The target is the protein component of ribonuclease P from Eubacteriales.

Target sequence: MERLKKNYQYQYVYKNGVSASDKYFTVIAAKSGGGPRFGFSVSKKYGKAVARNRLRRRLKECCRLLSPCIRAGFAFVVIPHAPAEDFSEIKKSLTALFKRHKAWIGEECES

Starting nanobody (VHH), numbered sequentially rather than by an antibody scheme: DVQLVESGGGLVQPGGSLRLSCAASESISGIPRLAWYRQGPGEQRELVAVIVGRFFDDYADSVKGRFTISRDNAKNMVYLLMSNLRPEDTAVYYCNRDPPNPWGQGTQVTVSS

Modelled complex:
């Protein structure tokens, strides 16, 4: 799974991207060569450092699992805005958001 | 399309403060992402600040720690509070939502002694 590493990559997605949101997340998606690439922006207002780091790890794992089903040519920033502790709910939410971005490529990935 | 009208620009001394306002033609409560941009003389339009939902905000490195974006959904307004202004902050400032959406006229900020 490719990651956004530097601030200018995040700023590119903020500047050029289109947002989709649900109860748990906003996913901003921008056209970008290669990829898919993923960034994770967890606000300090979300919670304490331990909780933020746990969520970040779960989001990374979820996007790693979904990555084979996501179209190349996109960079994404995932922004949580409500508590989401159940991995299956995270996976369901992110899958729906990637589909709304028209970034989902595989029926075999929809189990 | 959402029409966005920027205001609050002006001439300010280095180190000064200014608050920009952005009035939207439609309710912004359903708009997940709003942002401020600027374009200096001979430069490309650049992202300055973004607000996503109620509490996530992020900033270009050049303004981090000096600028604050906020939104007031009840008043249908987006704001940019600028402090410790520098000559390089001189630009026309715009607010907008996700592209595509028309740009407003912008509001000129000039930082000069």
């Amino acid at each position: 799974m490719e990651r956004l590493k530097k601030n200018y990559q995040y700023q590119y997605v903020y500047k050029n991207g289109v947002s989709a949101s649900d109860k748990y997340f906003t996913v901003i998606a921008a056209k970008s060569g290669g990829g898919p690439r993923f960034g994770f922006s967890v606000s300090k207002k979300y919670g304490k450092a331990v909780a933020r780091n746990r969520l970040r790890r779960r989001l990374k794992e979820c996007c790693r699992l979904l990555s084979p089903c996501i179209r190349a040519g996109f960079a994404f920033v995932v922004i949580p805005h409500a508590p989401a502790e159940d991995f299956s709910e995270i996976k369901k939410s992110l899958t729906a958001l990637f589909k709304r971005h028209k970034a989902w490529i595989g029926e075999e990935c929809e189990s | 399309d959402v029409q966005l009208v920027e205001s609050g620009g002006g001439l300010v001394q280095p180190g000064g403060s200014l608050r920009l306002s952005c009035a939207a033609s439609e309710s912004i409560s359903g708009i997940p992402r709003l942002a401020w941009y600027r374009q200096g003389p001979g430069e490309q339009r650049e992202l300055v600040a973004v607000i996503v939902g109620r509490f996530f905000d992020d900033y270009a490195d050049s303004v981090k720690g000096r600028f604050t974006i906020s939104r007031d959904n009840a008043k249908n307004m987006v704001y940019l509070l600028m402090s410790n202004l520098r000559p390089e902050d001189t630009a026309v400032y715009y607010c907008n939502r996700d592209p595509p959406n028309p740009w407003g006229q912008g509001t000129q900020v000039t930082v000069s002694s």

All structures and changes in binding described here are computed predictions, and none has been checked by measurement.

## Variant 1: P32→S

Binder P32, in CDR1, makes only glancing contact with target S19, S21 and T26. When P32→S is introduced, the predicted complex is weaker than that of the starting design, which remains the parent.

The serine forms hydrogen bonds to target S21 and T26. These may not repay the cost of taking polar groups out of water, or of losing the proline ring that restrains the loop.

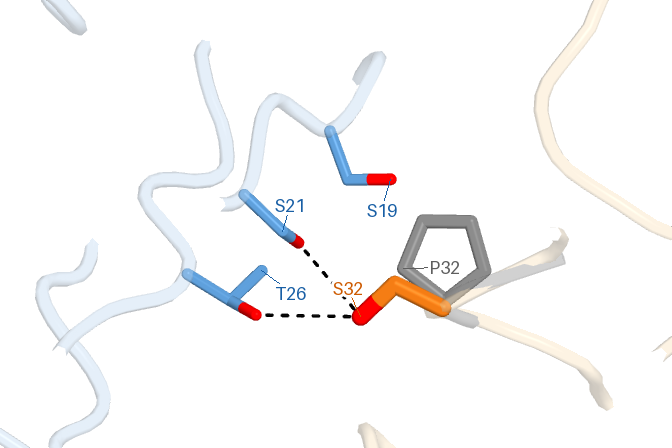
P32→S beside target S19, S21 and T26, with the old side chain in gray, the new one in orange and target residues in blue. Here and below, any dashes link polar atoms that lie close in one sampled model; a bond that most other predictions lack is treated as absent in the text.

## Variant 2: Y59→F/D98→L

Binder Y59, in CDR2, hydrogen-bonds through its backbone to target Q11. Binder D98, in CDR3, lies against target V18 and S19 and hydrogen-bonds to both the backbone and the side chain of S19. If Y59→F/D98→L is introduced, the predicted verdict for binding is severe impairment.

The variant has no reliable modelled position on the target. Leucine cannot make the aspartate's polar contacts, which makes it the likelier culprit, but the two effects cannot be separated here. Neither edit is kept.

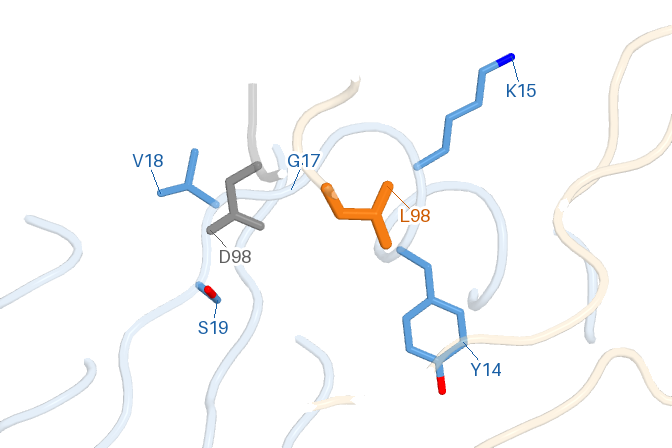
D98→L with target Y14, K15, G17, V18 and S19.

## Variant 3: Y59→R

This edit puts a flexible, positively charged side chain at binder position 59, whose contact with target Q11 runs through the backbone. Y59→R pushes predicted binding upward, and the variant becomes the parent.

Arginine keeps the backbone bond. Elsewhere, binder P32 settles against target S21, while binder D58 loses its hydrogen bond to target Y14. The new side chain makes no contact of its own, so the contacts do not clearly explain the gain.

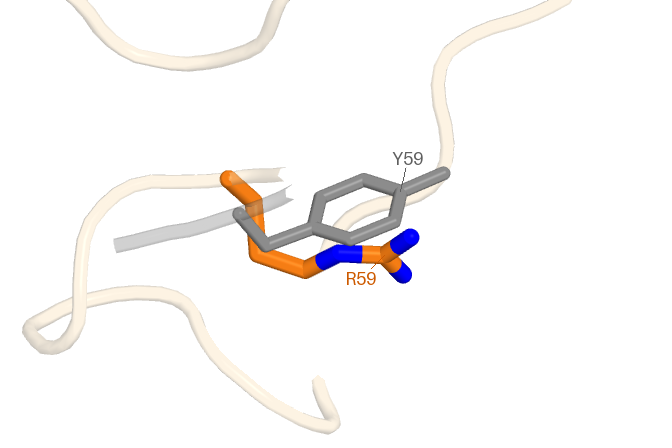
Y59→R, with no target residue near enough to be drawn.

## Variant 4: P32→S

In the parent that carries R59, binder P32 rests against target S21. On this background, P32→S is predicted to weaken binding greatly, and it is not kept.

Serine again hydrogen-bonds to target S21 and T26. The same added bonds now accompany a loss in two backgrounds, which suggests that the shape or stiffness of proline is worth more here than extra polar contacts.

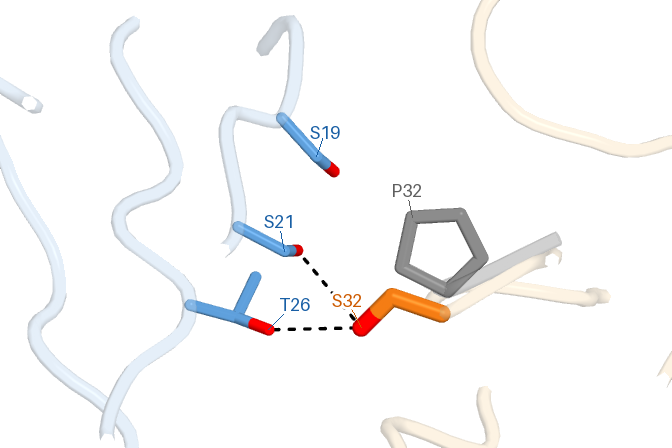
P32→S in the R59 background, near target S19, S21 and T26.

## Variant 5: F55→H

Binder F55, in CDR2, leans on target K45 and makes a backbone hydrogen bond to target S43. The F55→H variant's computed affinity is far lower than the parent's, so phenylalanine stays.

No dependable picture of the complex emerges. Histidine keeps a flat ring but is much more polar. A lysine has a long hydrocarbon stem beneath its charge, and that part of target K45 may prefer a nonpolar neighbor.

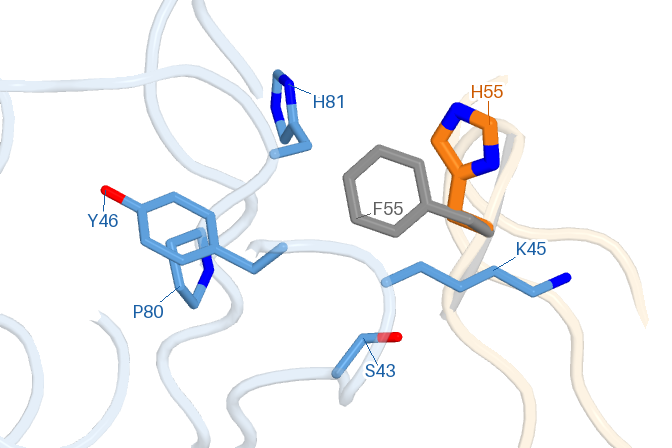
F55→H laid onto the parent's pose, with target S43, K45, Y46, P80 and H81.

## Variant 6: R33→M

Binder R33, in CDR1, donates a hydrogen bond to the backbone of target Y14. Carrying R33→M, the binder is expected to interact with the target much more weakly than the parent does, and the parent stands.

Methionine touches target I28 but cannot replace the hydrogen bond. Binder R59 also loses its backbone bond to target Q11, and binder D98 no longer packs against target S19. One hydrophobic contact apparently fails to cover these losses in this setting.

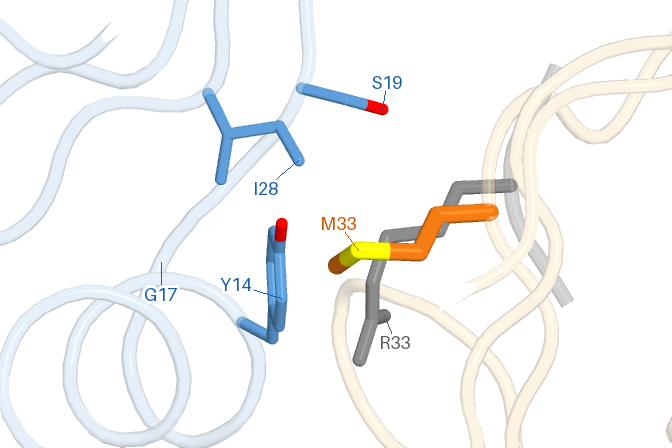
R33→M among target Y14, G17, S19 and I28.

## Variant 7: D98→I

Binder D98 still sits against target V18 and S19, with two hydrogen bonds to the latter. When D98→I is introduced, the modelled complex is far weaker, and the edit is dropped.

The binder cannot be placed with confidence. Isoleucine has no side-chain hydrogen-bond acceptor and branches close to the backbone, so both its chemistry and its shape may be ill suited to this stretch of target strand.

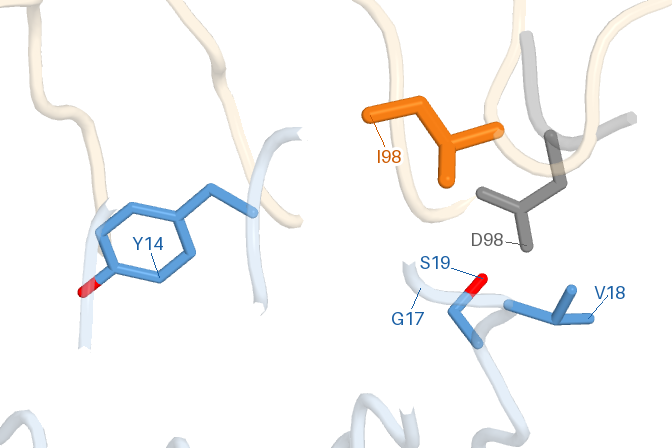
D98→I superimposed on the parent's pose, with target Y14, G17, V18 and S19.

## Variant 8: V52→L

Binder V52, in CDR2, nestles against T26 and I79 on the target's strands. If V52→L is introduced, the forecast for binding is a large impairment, so valine is retained.

The variant's contacts are too uncertain to read. Leucine is also hydrophobic, but it is one carbon larger and branches farther out. A likely explanation is that valine already fills the available space.

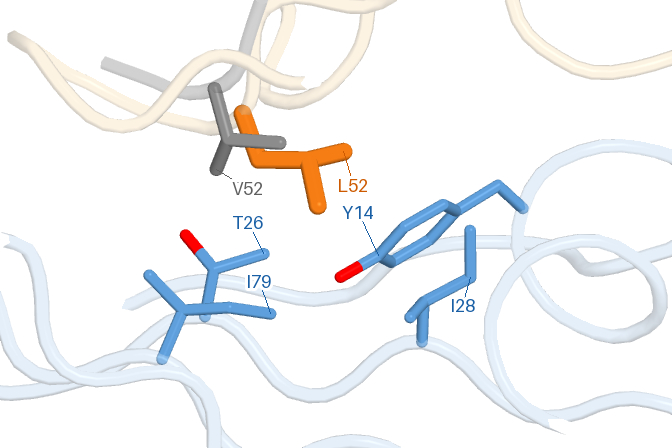
V52→L facing target Y14, T26, I28 and I79.

## Variant 9: D98→N

This edit swaps the carboxylate of binder D98, which hydrogen-bonds to target S19 next to V18, for a neutral amide of almost the same size. D98→N pushes predicted binding sharply downward and is set aside.

No trustworthy bound arrangement is found. Since asparagine fails along with the hydrophobic replacements, size and polarity alone seem insufficient. This parent may need the negative charge, or two oxygens that can both accept hydrogen bonds.

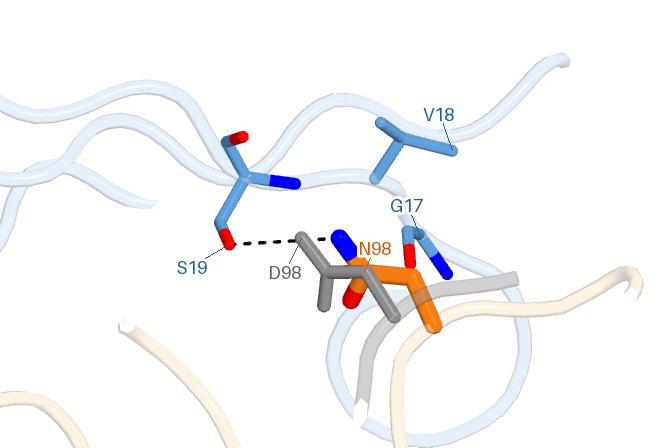
D98→N next to target G17, V18 and S19.

## Variant 10: F55→Y

Here a hydroxyl is added to the ring of binder F55, the residue that contacts target K45 and bonds through its backbone to target S43. F55→Y is predicted to weaken binding severely, leaving the parent unchanged.

The position of the binder is again unresolved. Tyrosine and histidine both bring polar atoms to this site, which may be costly to bury. Tyrosine's extra length could also crowd the target.

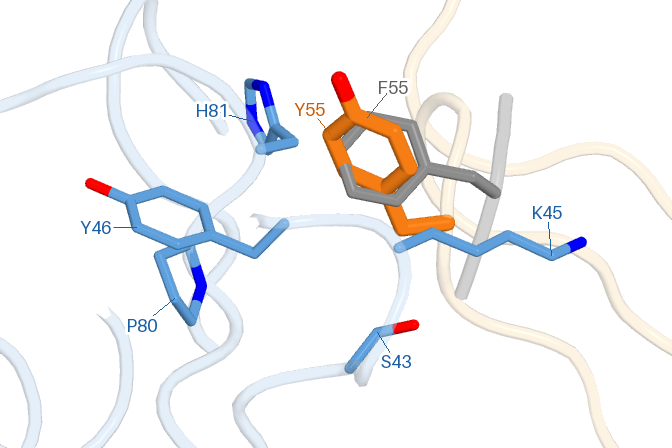
F55→Y with target S43, K45, Y46, P80 and H81.

## Variant 11: R33→L/P99→Y

Binder R33 hydrogen-bonds to the backbone of target Y14, while binder P99, in CDR3, only grazes target G17 and V18. The R33→L/P99→Y variant's expected affinity is much lower than the parent's, and neither edit goes forward.

There is no reliable complex to inspect. Leucine gives up the arginine's hydrogen-bonding ability, and tyrosine replaces a compact, loop-stiffening residue with a bulky one. Either change, or both, could be responsible.

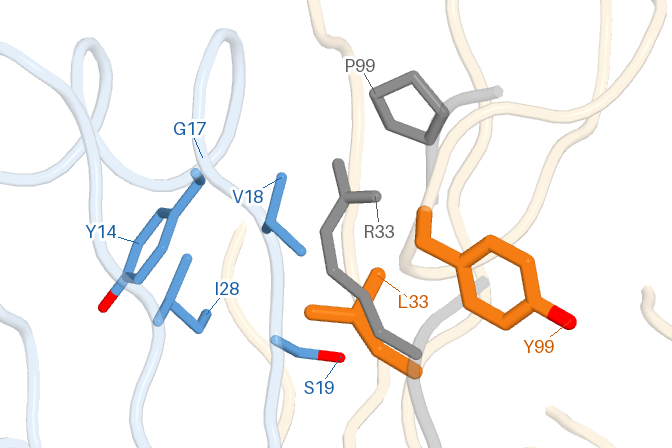
R33→L/P99→Y with target Y14, G17, V18, S19 and I28.

## Variant 12: P32→V

Binder P32, which touches target S21, is exchanged for a nonpolar residue of similar size. Carrying P32→V, the binder forms a far weaker predicted interaction than the parent, so proline stays.

Valine contacts target T26 instead. Binder L47 also gains contact with target Q11, and binder D61 with target N7, additions that do not explain the loss. With both serine and valine faring poorly, proline's hold on the backbone is probably what matters.

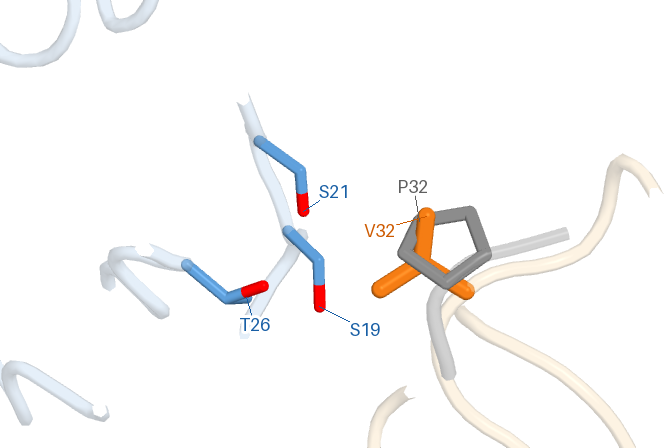
P32→V beside target S19, S21 and T26.

## Variant 13: R33→M/F55→L

In CDR1, binder R33 bonds to the backbone of target Y14. In CDR2, binder F55 meets target K45 and makes a backbone bond to target S43. When R33→M/F55→L is introduced, the predicted complex is tighter, and both edits join R59 in the new parent.

Binder M33 trades the hydrogen bond for contact with target I28. Binder L55 keeps both of the phenylalanine's interactions and also reaches target H81. Elsewhere, binder P32 gains contact with target S19, and target Q11 now hydrogen-bonds to binder D58 in place of the R59 backbone.

R33→M alone is strongly unfavorable on the same parent, so F55→L makes the difference when methionine is present. Perhaps the smaller, still nonpolar leucine lets the binder seat differently. Whether it would help without M33 is untested.

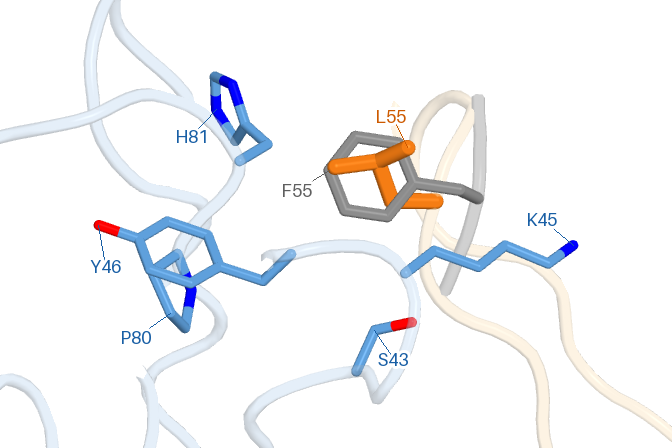
F55→L with target S43, K45, Y46, P80 and H81.

## Variant 14: L55→D

Binder L55 lies against target K45 and H81, with its backbone bonded to target S43. If L55→D is introduced, the computed verdict is a major impairment of binding, and leucine is kept.

Aspartate only brushes target S43 and K45, and binder D98 loses its contact with target V18. No salt bridge forms despite the nearby lysine. Together with the histidine and tyrosine results, this suggests that the site rewards nonpolar packing over charge pairing.

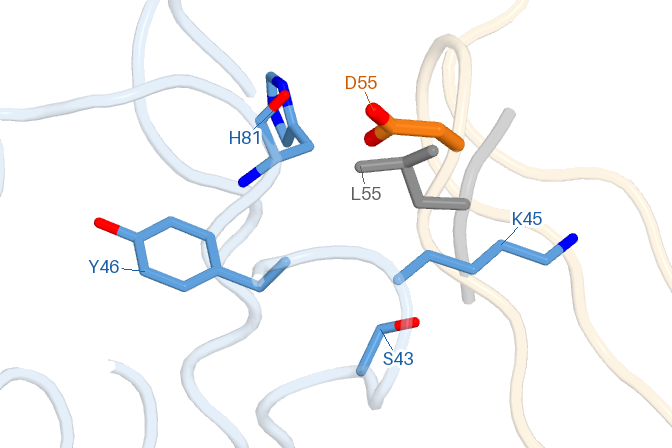
L55→D near target S43, K45, Y46 and H81.

## Variant 15: P100→R

Binder P100, in CDR3, has no consistent contact with the target. P100→R moves predicted binding upward, and this variant takes over as the parent.

The arginine itself only skims target V18, but its surroundings change. Binder Y37, in the framework, now packs against target K15 and hydrogen-bonds to its backbone, and binder P99 meets target N16. Binder D98 loses both hydrogen bonds to target S19, so those bonds are not indispensable in every background. Removing the proline plausibly lets CDR3 rearrange, with the benefit arising at other residues.

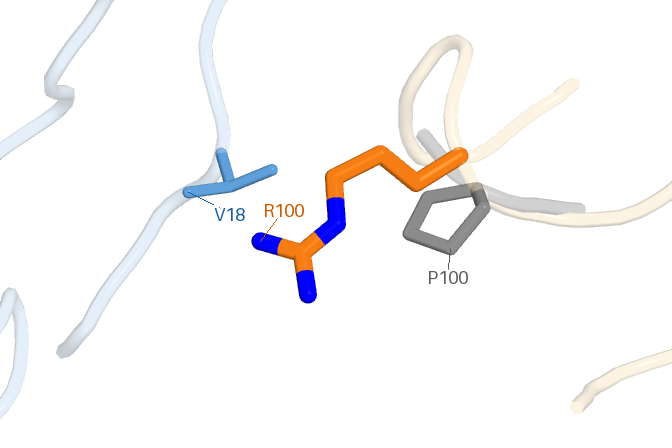
P100→R beside target V18.

## Variant 16: V52→L

In the parent that now carries M33, L55, R59 and R100, binder V52 still contacts target T26 and I79. V52→L greatly weakens predicted binding here too and is discarded.

Once more, the complex cannot be modelled with confidence. The repeat after changes in all three CDRs supports the idea of a local size limit at this position.

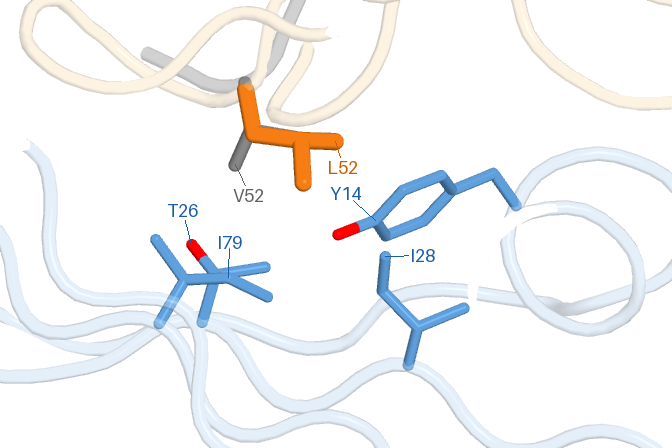
V52→L in the R100-containing background, with target Y14, T26, I28 and I79.

## Variant 17: R59→Q

In the current parent, binder R59 again makes its backbone hydrogen bond to target Q11. The R59→Q variant's predicted affinity is about the same as the parent's, and arginine is left in place.

Glutamine preserves the bond, as a main-chain contact allows. A positive charge therefore seems unnecessary here. The earlier gain may owe more to replacing tyrosine with a flexible polar residue, although the backgrounds differ.

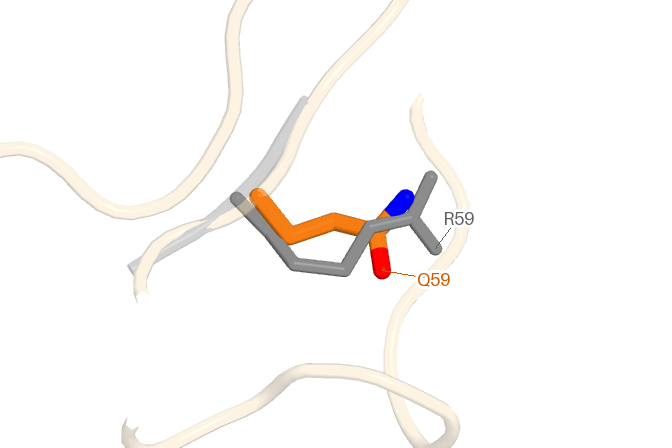
R59→Q, with no target residue within drawing range.

## Variant 18: F56→M

Binder F56, in CDR2, contacts target Y14, S41, S43 and I79, bridging a helix, strands and a loop. Carrying F56→M, the binder is predicted to hold the target far more weakly than the parent does, and the edit is not adopted.

No convincing bound structure results. Methionine is hydrophobic but slender and flexible, and it probably cannot replace a broad, rigid ring that meets four residues at once.

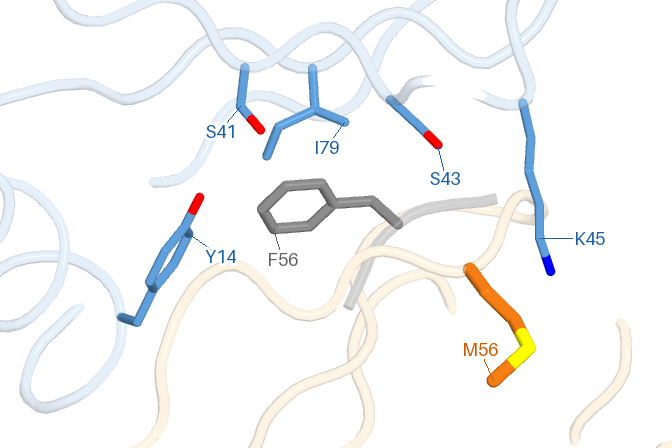
F56→M among target Y14, S41, S43, K45 and I79.

## The resulting design

The best design overall carries R33→M/F55→L/Y59→R/P100→R. It is predicted to bind far better than the starting nanobody, and its interface is modelled with confidence.

Final sequence: DVQLVESGGGLVQPGGSLRLSCAASESISGIPMLAWYRQGPGEQRELVAVIVGRLFDDRADSVKGRFTISRDNAKNMVYLLMSNLRPEDTAVYYCNRDPRNPWGQGTQVTVSS

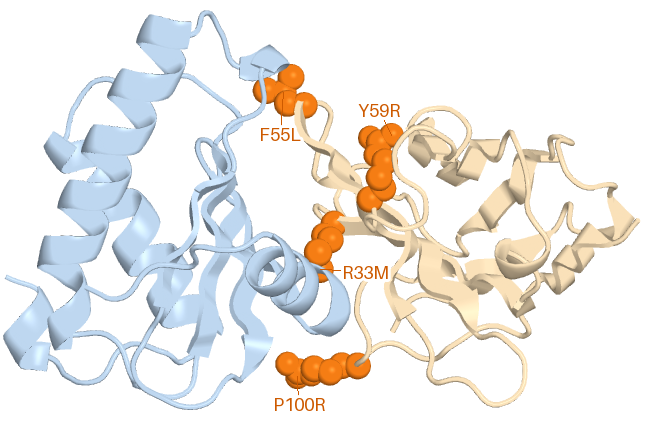
The whole final complex, with the target in pale blue, the binder in pale orange and the side chains that differ from the start as orange spheres.

## What this target wants from a binder

The predictions favor a closely fitted nonpolar center. Binder F56 supplies an aromatic ring against target Y14 and I79, and binder V52 a small branched side chain against target T26 and I79. Binder L47 and V50 also contact target Y14, though neither is varied. Leucine is favored at binder position 55, against target K45 and H81, together with methionine at 33, which ends up against target V18, S19 and I28.

Around this center, the predictions favor proline at binder position 32 and aspartate at 98, both near the target strand that holds V18 and S19. Arginine does better than proline at binder position 100, and arginine or glutamine serves at 59. Hydrogen bonds link binder Y37 and R45 to target K15, binder D58 and R59 to target Q11, and binder D61 to target N7.

The predictions argue against polar or charged residues at binder position 55, leucine at 52, methionine at 56, and methionine at 33 while F55 remains. They also disfavor every tested replacement of binder P32 or D98, even those that look conservative or add hydrogen bonds.